# Nanobody variants against arsenate reductase

The target is arsenate reductase from Pseudomonadota: MTMILYGISNCDTVKKARRWLDEQGVAYRFHDVRKDGLDAVRLQGWIDALGWEKLLNKAGTTFRKLPEAQKEGLDAASAKALMLDQPAMIRRPVVEAGGDVSVGFSAADWQARFAA

The starting nanobody, numbered sequentially like the target, is: DVQLVESGGGLVQAGGSLRLSCAASGYNFDFRNMYWGRQAPGKGREWVSGISFDGRPTAYASSVKGRFTISRDNAKNTLYLQMNNLKPEDTALYYCAKRKSALSKTLDYWGQGTQVTVSS

Predicted complex (target, then binder):
Amino acid sequence: MTMILYGISNCDTVKKARRWLDEQGVAYRFHDVRKDGLDAVRLQGWIDALGWEKLLNKAGTTFRKLPEAQKEGLDAASAKALMLDQPAMIRRPVVEAGGDVSVGFSAADWQARFAA
Amino acid sequence: DVQLVESGGGLVQAGGSLRLSCAASGYNFDFRNMYWGRQAPGKGREWVSGISFDGRPTAYASSVKGRFTISRDNAKNTLYLQMNNLKPEDTALYYCAKRKSALSKTLDYWGQGTQVTVSS
Repeated sequence: MTMILYGISNCDTVKKARRWLDEQGVAYRFHDVRKDGLDAVRLQGWIDALGWEKLLNKAGTTFRKLPEAQKEGLDAASAKALMLDQPAMIRRPVVEAGGDVSVGFSAADWQARFAA
Repeated sequence: DVQLVESGGGLVQAGGSLRLSCAASGYNFDFRNMYWGRQAPGKGREWVSGISFDGRPTAYASSVKGRFTISRDNAKNTLYLQMNNLKPEDTALYYCAKRKSALSKTLDYWGQGTQVTVSS
């Protein structure tokens, strides 16, 4: 059984998600993508499952500070390169559970999936 | 309701083996760490072993290390304790357990237990 939460430990959304899991008694492993890195094969697997558009956080400061040339004409390959270079551009948390991958925190959705 | 039902206890000679089972229901077993504890006559409860939700044993009490093996089968919602080379001092009521919350400092749910008696 796989249950891995990926994110950045200081992020408010990640802290909220972890607090929810802890309060519900749901066990998980946490991987900090900034501190511990993220390998390209794993990120490709997320892109295959979710699509790069769901994973790339265009609303965040890290993406908005990019040169305009890097923001234009995005596709799966260029989005992957951006996210590997700066993992802070990946929407968080990403959850690997069983054989499924999802992104984002929703207490209602997670209640159905994990807390029974 | 959370239910933890232990079985597999009995009378066994020293040096023998038993396999305990714990049937779990009323919660999502797949995402919970699980534990075995025991209570010998006239003594308080002691922790024996733990296993993570993903099937990795977390630790064993020093008195049982190398002789006992914790495992789980998530498809069957069942926790196991394989007990080898049993000694008279292993005689106890054995419980499976879980926490209500990861924030709890103690184990909060315990089953009714299954008796293990090891004779000389």

All structures and effects on binding are computed predictions, not measurements.

## CDR1, CDR2 and CDR3 contacts

The first step combines Y27F in the binder's CDR1 with P57D in CDR2. Neither original residue touches the target consistently. The variant is predicted to bind far more tightly and becomes the parent, the design that receives subsequent mutations. Binder F27 only grazes target A116, while D57 forms a salt bridge with target R29. The charge pair is the likelier contributor, but this step does not separate the two mutations.

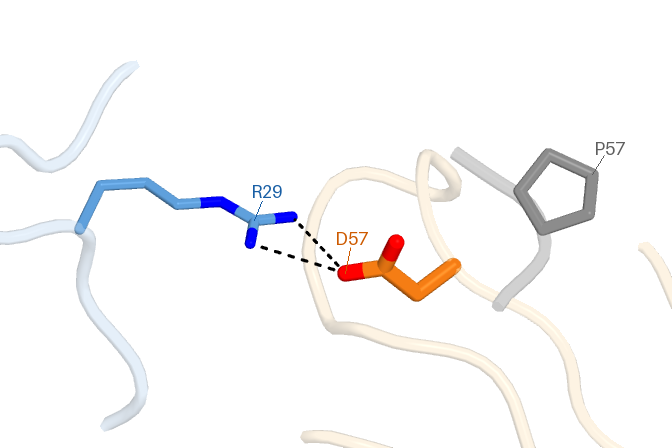
P57D is shown beside target R29, with the old side chain gray, the new one orange and the target blue. The close-ups each come from a single predicted structure, whose polar contacts are dashed; only those that persist from model to model count as bonds in the text.

S101Y replaces a CDR3 serine that hydrogen-bonds to the backbone of target D22 and rests against E23. The mutation appears highly detrimental to predicted binding and is dropped. No reliable binding pose emerges, possibly because a ring cannot fit so close to the target helix.

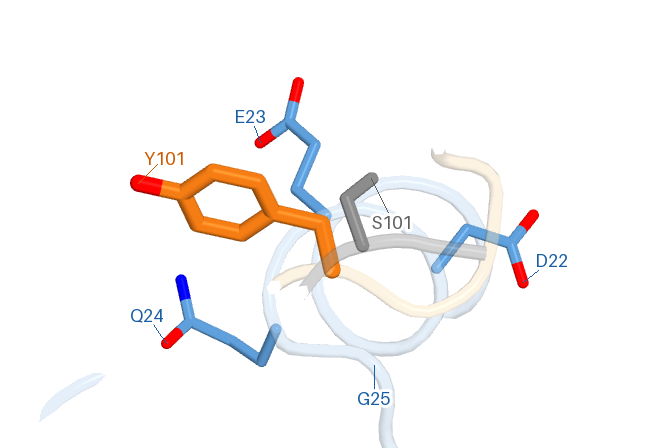
S101Y is overlaid on the parent's pose near target D22 and E23.

D57Q puts a neutral amide in place of the aspartate paired with target R29. The modelled binder ends up binding far worse, so D57 stays. The variant's placement is uncertain. Because binder F27 is still present, the loss supports a role for D57 itself, probably through its charge.

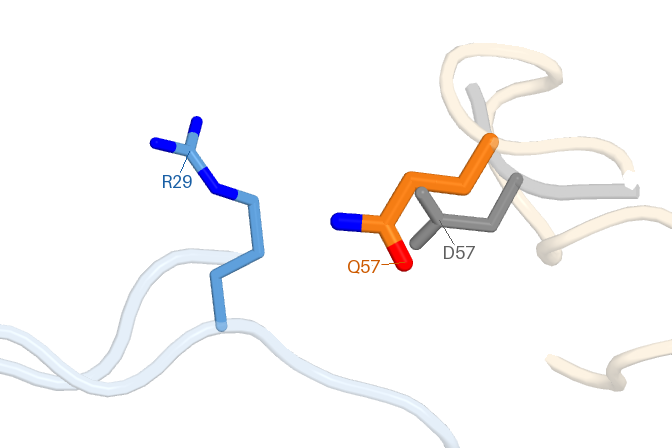
D57Q is shown with target R29.

F31A removes a CDR1 ring that lies against target M1, M3, V26 and F114, at a position whose backbone hydrogen-bonds to that of target A27. If it is applied, binding is expected to fall sharply, and the parent keeps F31. The variant has no dependable pose, suggesting that a methyl group cannot cover this hydrophobic patch.

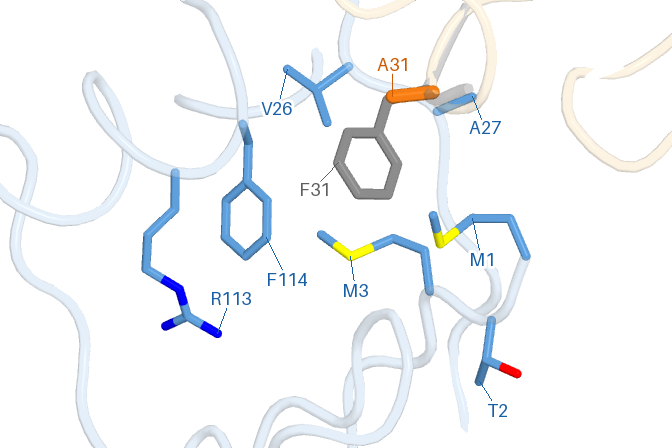
F31A is overlaid on the parent's pose among target M1, M3, V26, A27 and F114.

N28K changes a CDR1 asparagine that only brushes target R113, F114 and A116. This variant is predicted to bind more tightly and becomes the parent. K28 lies against target R113, F114 and A115, so its longer side chain probably reaches the C-terminal helix better.

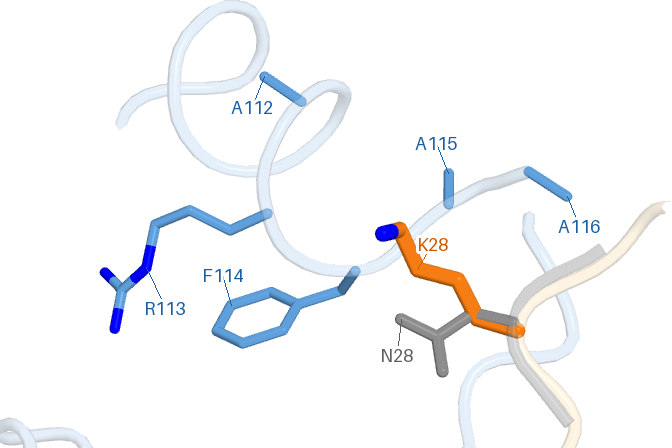
N28K is shown beside target residues A112 to A116.

## The target's N-terminus and the segment around G25

F53P removes a CDR2 ring that contacts target M3, A27, Y28 and R29. It appears severely detrimental to computed binding and is not kept. No convincing complex is obtained. Proline offers much less surface than phenylalanine and may also distort the loop.

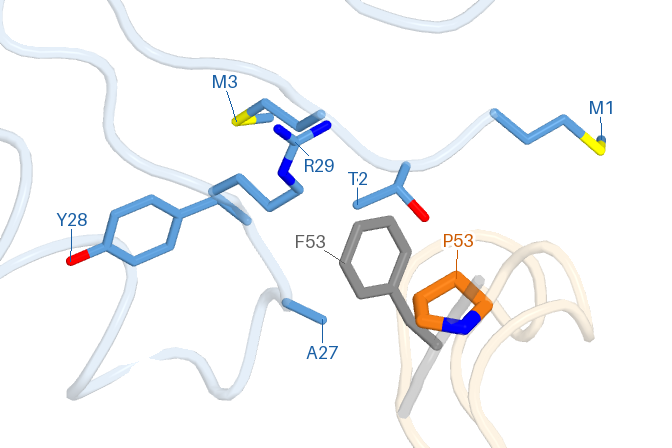
F53P is shown with target M3, A27, Y28 and R29.

R32K exchanges a CDR1 arginine that hydrogen-bonds to the backbone of target G25 and touches G25 and V26. With lysine, the binder ends up binding worse in the prediction, and R32 stays. K32 bonds to the backbone of target Q24 and G25 and still touches G25, but loses V26. Positive charge alone seems not to replace arginine's reach and broad, flat tip.

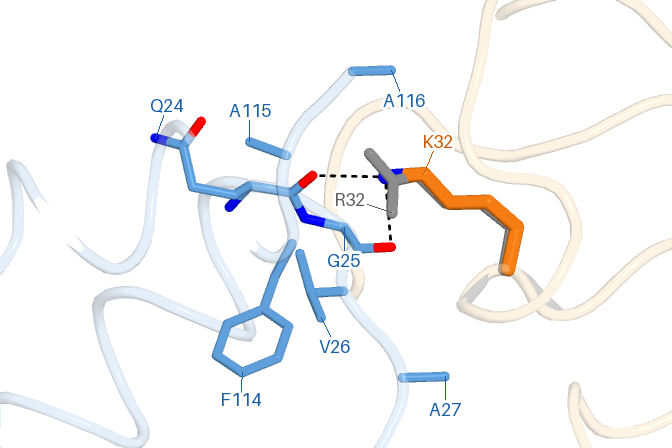
R32K is shown with target Q24, G25 and V26.

The next step pairs F31Y with R32H, altering both the ring on the target's hydrophobic patch and the arginine on target G25 and V26. If both are applied, predicted binding drops steeply, so neither is kept. Y31 and H32 preserve their backbone bonds to the target but lose target M1 and V26, respectively. Binder D30 also leaves target M1, while F53 gains target T2. A hydroxyl may suit the patch poorly and histidine may be too short, but their effects cannot be separated.

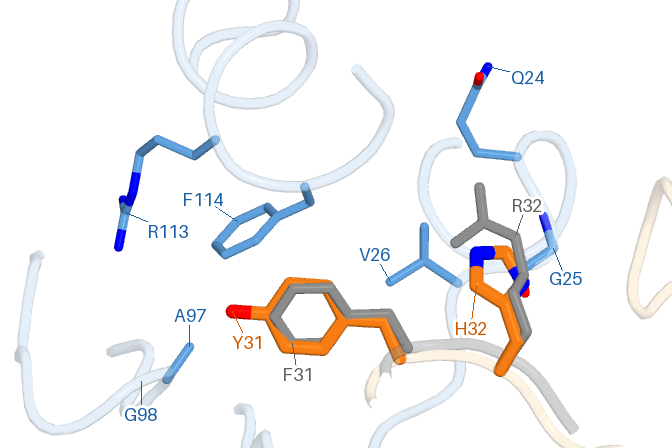
F31Y and R32H are shown with target G25, V26, R113 and F114.

D30E lengthens a CDR1 side chain that touches target M1. The variant is predicted to bind about as tightly as the parent and is not adopted. E30 has no consistent contact, and binder F31 loses target M1 and V26. These lost contacts do not explain the unchanged outcome.

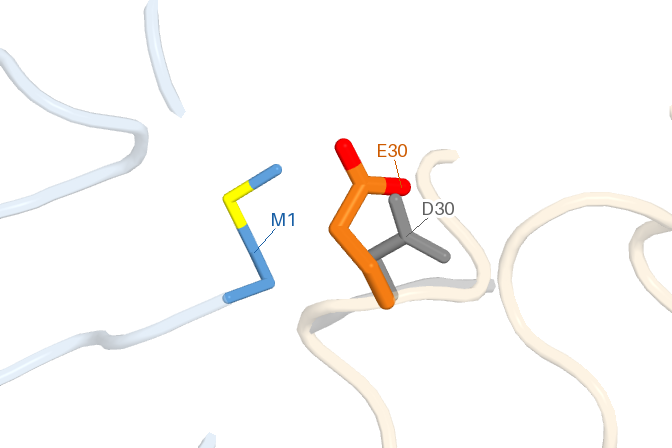
D30E is shown beside target M1.

## The target's helices and hydrophobic patch

L103D replaces a CDR3 leucine resting on target D22. It appears detrimental to modelled binding, so L103 remains. D103 makes no lasting contact, and binder S101 loses its hydrogen bond to the D22 backbone. Repulsion between the two aspartates plausibly displaces the loop.

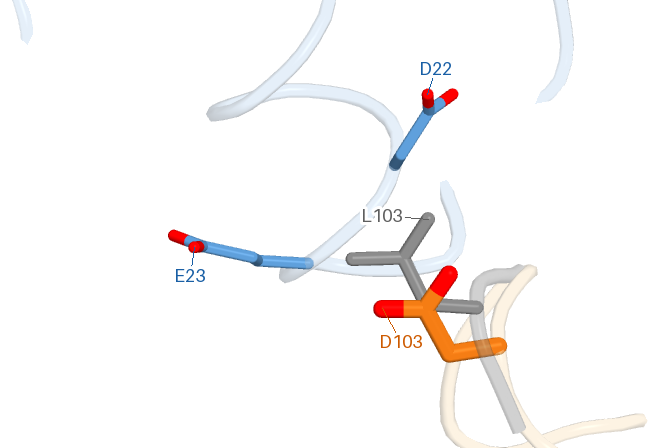
L103D is shown with target D22 and E23.

F31W enlarges the ring that meets target M1, M3, V26 and F114. Here the binder ends up with far weaker predicted binding, and the parent stands. W31 keeps the backbone bond to target A27 but touches only F114 within the patch, while binder F53 gains target T2. Together with the alanine result, this suggests that the site suits phenylalanine's particular size and shape.

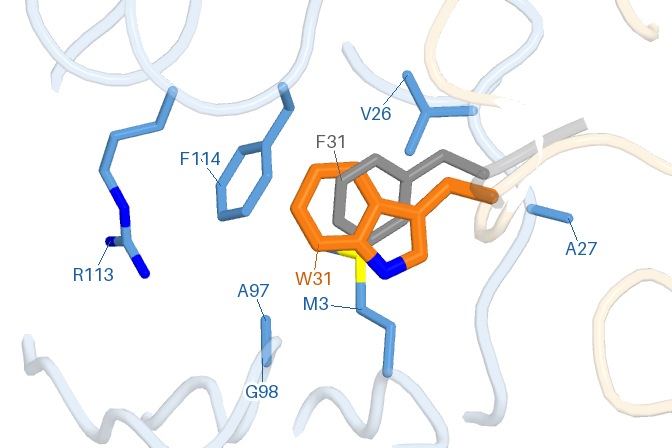
F31W is shown with target M3, V26, A27 and F114.

K28L substitutes a branched, nonpolar side chain for the lysine lying along target R113, F114 and A115. If it is made, binding is expected to decline steeply, so K28 is retained. L28 reaches only target F114. Like the original asparagine, leucine is shorter than lysine and uncharged, and either difference could matter.

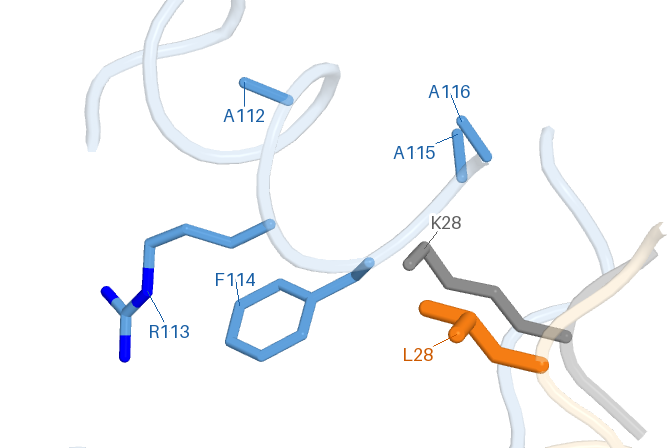
K28L is shown beside target residues A112 to A116.

## The target's G25 loop and R29 strand

R32N places a short amide where arginine contacts target G25 and V26. The variant is predicted to bind far less tightly than the parent and is set aside. It has no well-defined pose. Asparagine gives up both length and charge, which may explain why it costs more than lysine.

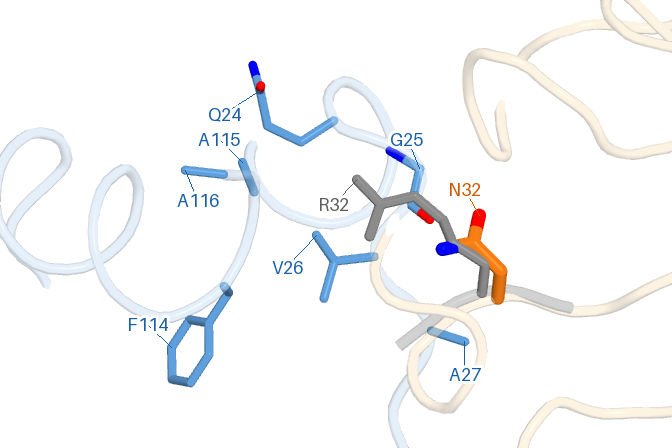
R32N is shown with target Q24, G25 and V26.

D54T changes the other CDR2 aspartate that forms a salt bridge with target R29. The mutation appears strongly detrimental to computed binding and is rejected. The binder cannot be placed reliably, suggesting that D57 alone is insufficient, perhaps because the binder's positive R56 also lies near target R29.

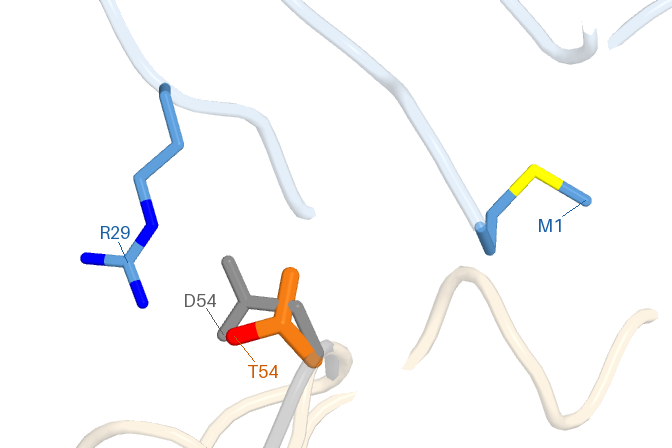
D54T is overlaid on the parent's pose near target M1 and R29.

R32L and F53S together replace the arginine on target G25 and V26 and the ring on target M3, A27, Y28 and R29. With this pair, the modelled binder ends up binding far worse, and neither is carried forward. Its pose is unresolved. Leucine cannot make side-chain hydrogen bonds and serine offers little nonpolar surface, so either or both may be responsible.

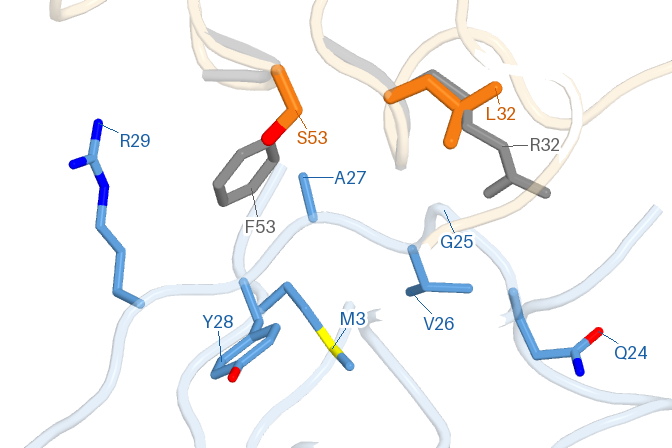
R32L and F53S are overlaid on the parent's pose near target M3, G25, V26, Y28 and R29.

## CDR3 at target D22

S101Q lengthens the polar residue that bonds to the backbone of target D22 and touches E23. If it is introduced, predicted binding falls markedly, so S101 stays. No trustworthy pose results. Glutamine and tyrosine can both form hydrogen bonds, so their larger size is the likelier problem.

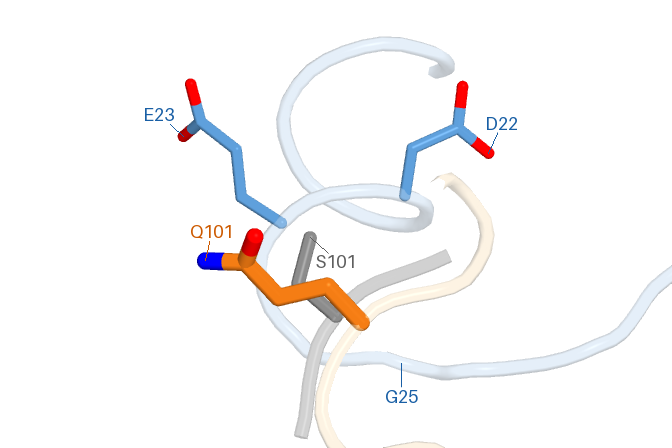
S101Q is shown with target D22, E23 and G25.

A102N replaces a CDR3 alanine that touches target D22 and shares a backbone hydrogen bond with it. The variant is predicted to bind more tightly than the parent and is kept. N102 retains both interactions, touches target G25, and adds hydrogen bonds to target D22 and the V26 backbone. Its amide probably helps by bridging the helix and the adjoining loop.

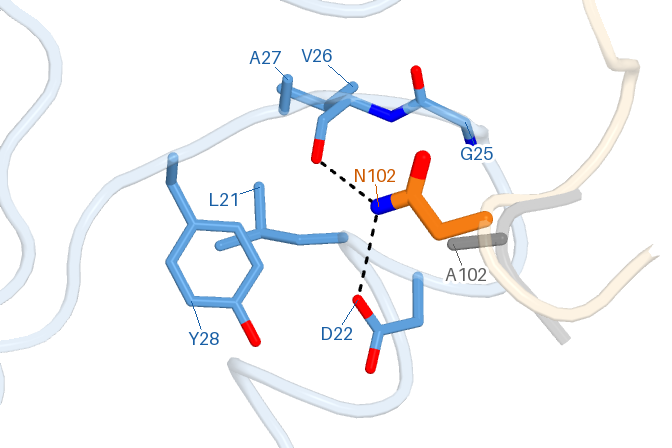
A102N is shown with target D22, G25 and V26.

## The whole interface

The best design carries Y27F, N28K, P57D and A102N. It has a confidently modelled interface and is predicted to bind far better than the start.

Its sequence is: DVQLVESGGGLVQAGGSLRLSCAASGFKFDFRNMYWGRQAPGKGREWVSGISFDGRDTAYASSVKGRFTISRDNAKNTLYLQMNNLKPEDTALYYCAKRKSNLSKTLDYWGQGTQVTVSS

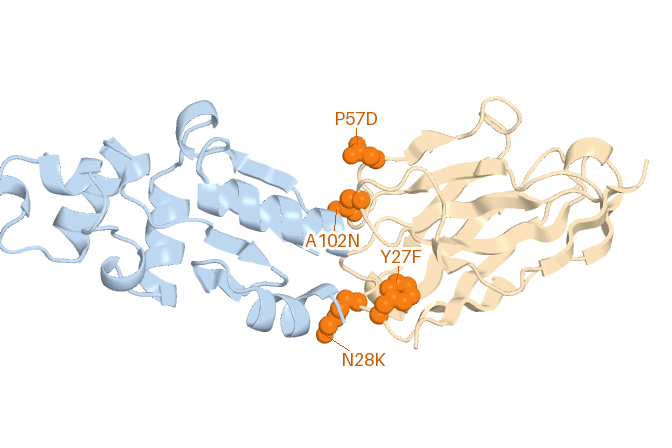
The final complex is shown with the target pale blue, the binder pale orange and the side chains that differ from the start as orange spheres.

The predictions favor phenylalanine at binder positions 31 and 53, the first on the hydrophobic patch around target M3 and F114, the second across target M3 and A27 to R29. They also favor aspartates at both 54 and 57, paired with target R29. Long, basic side chains suit CDR1, with lysine at 28 along the target's C-terminal helix and arginine at 32 on its G25 loop. Around target D22, the preferred CDR3 residues are a small serine at 101, a hydrogen-bonding asparagine at 102 and leucine at 103.

Binder position 30 tolerates either acidic residue, and the contribution of F27 alone is untested. The predictions argue against shrinking or enlarging F31, placing proline at 53, neutralizing D54 or D57, shortening K28 or R32, adding bulk at 101, and putting a negative charge at 103 beside target D22.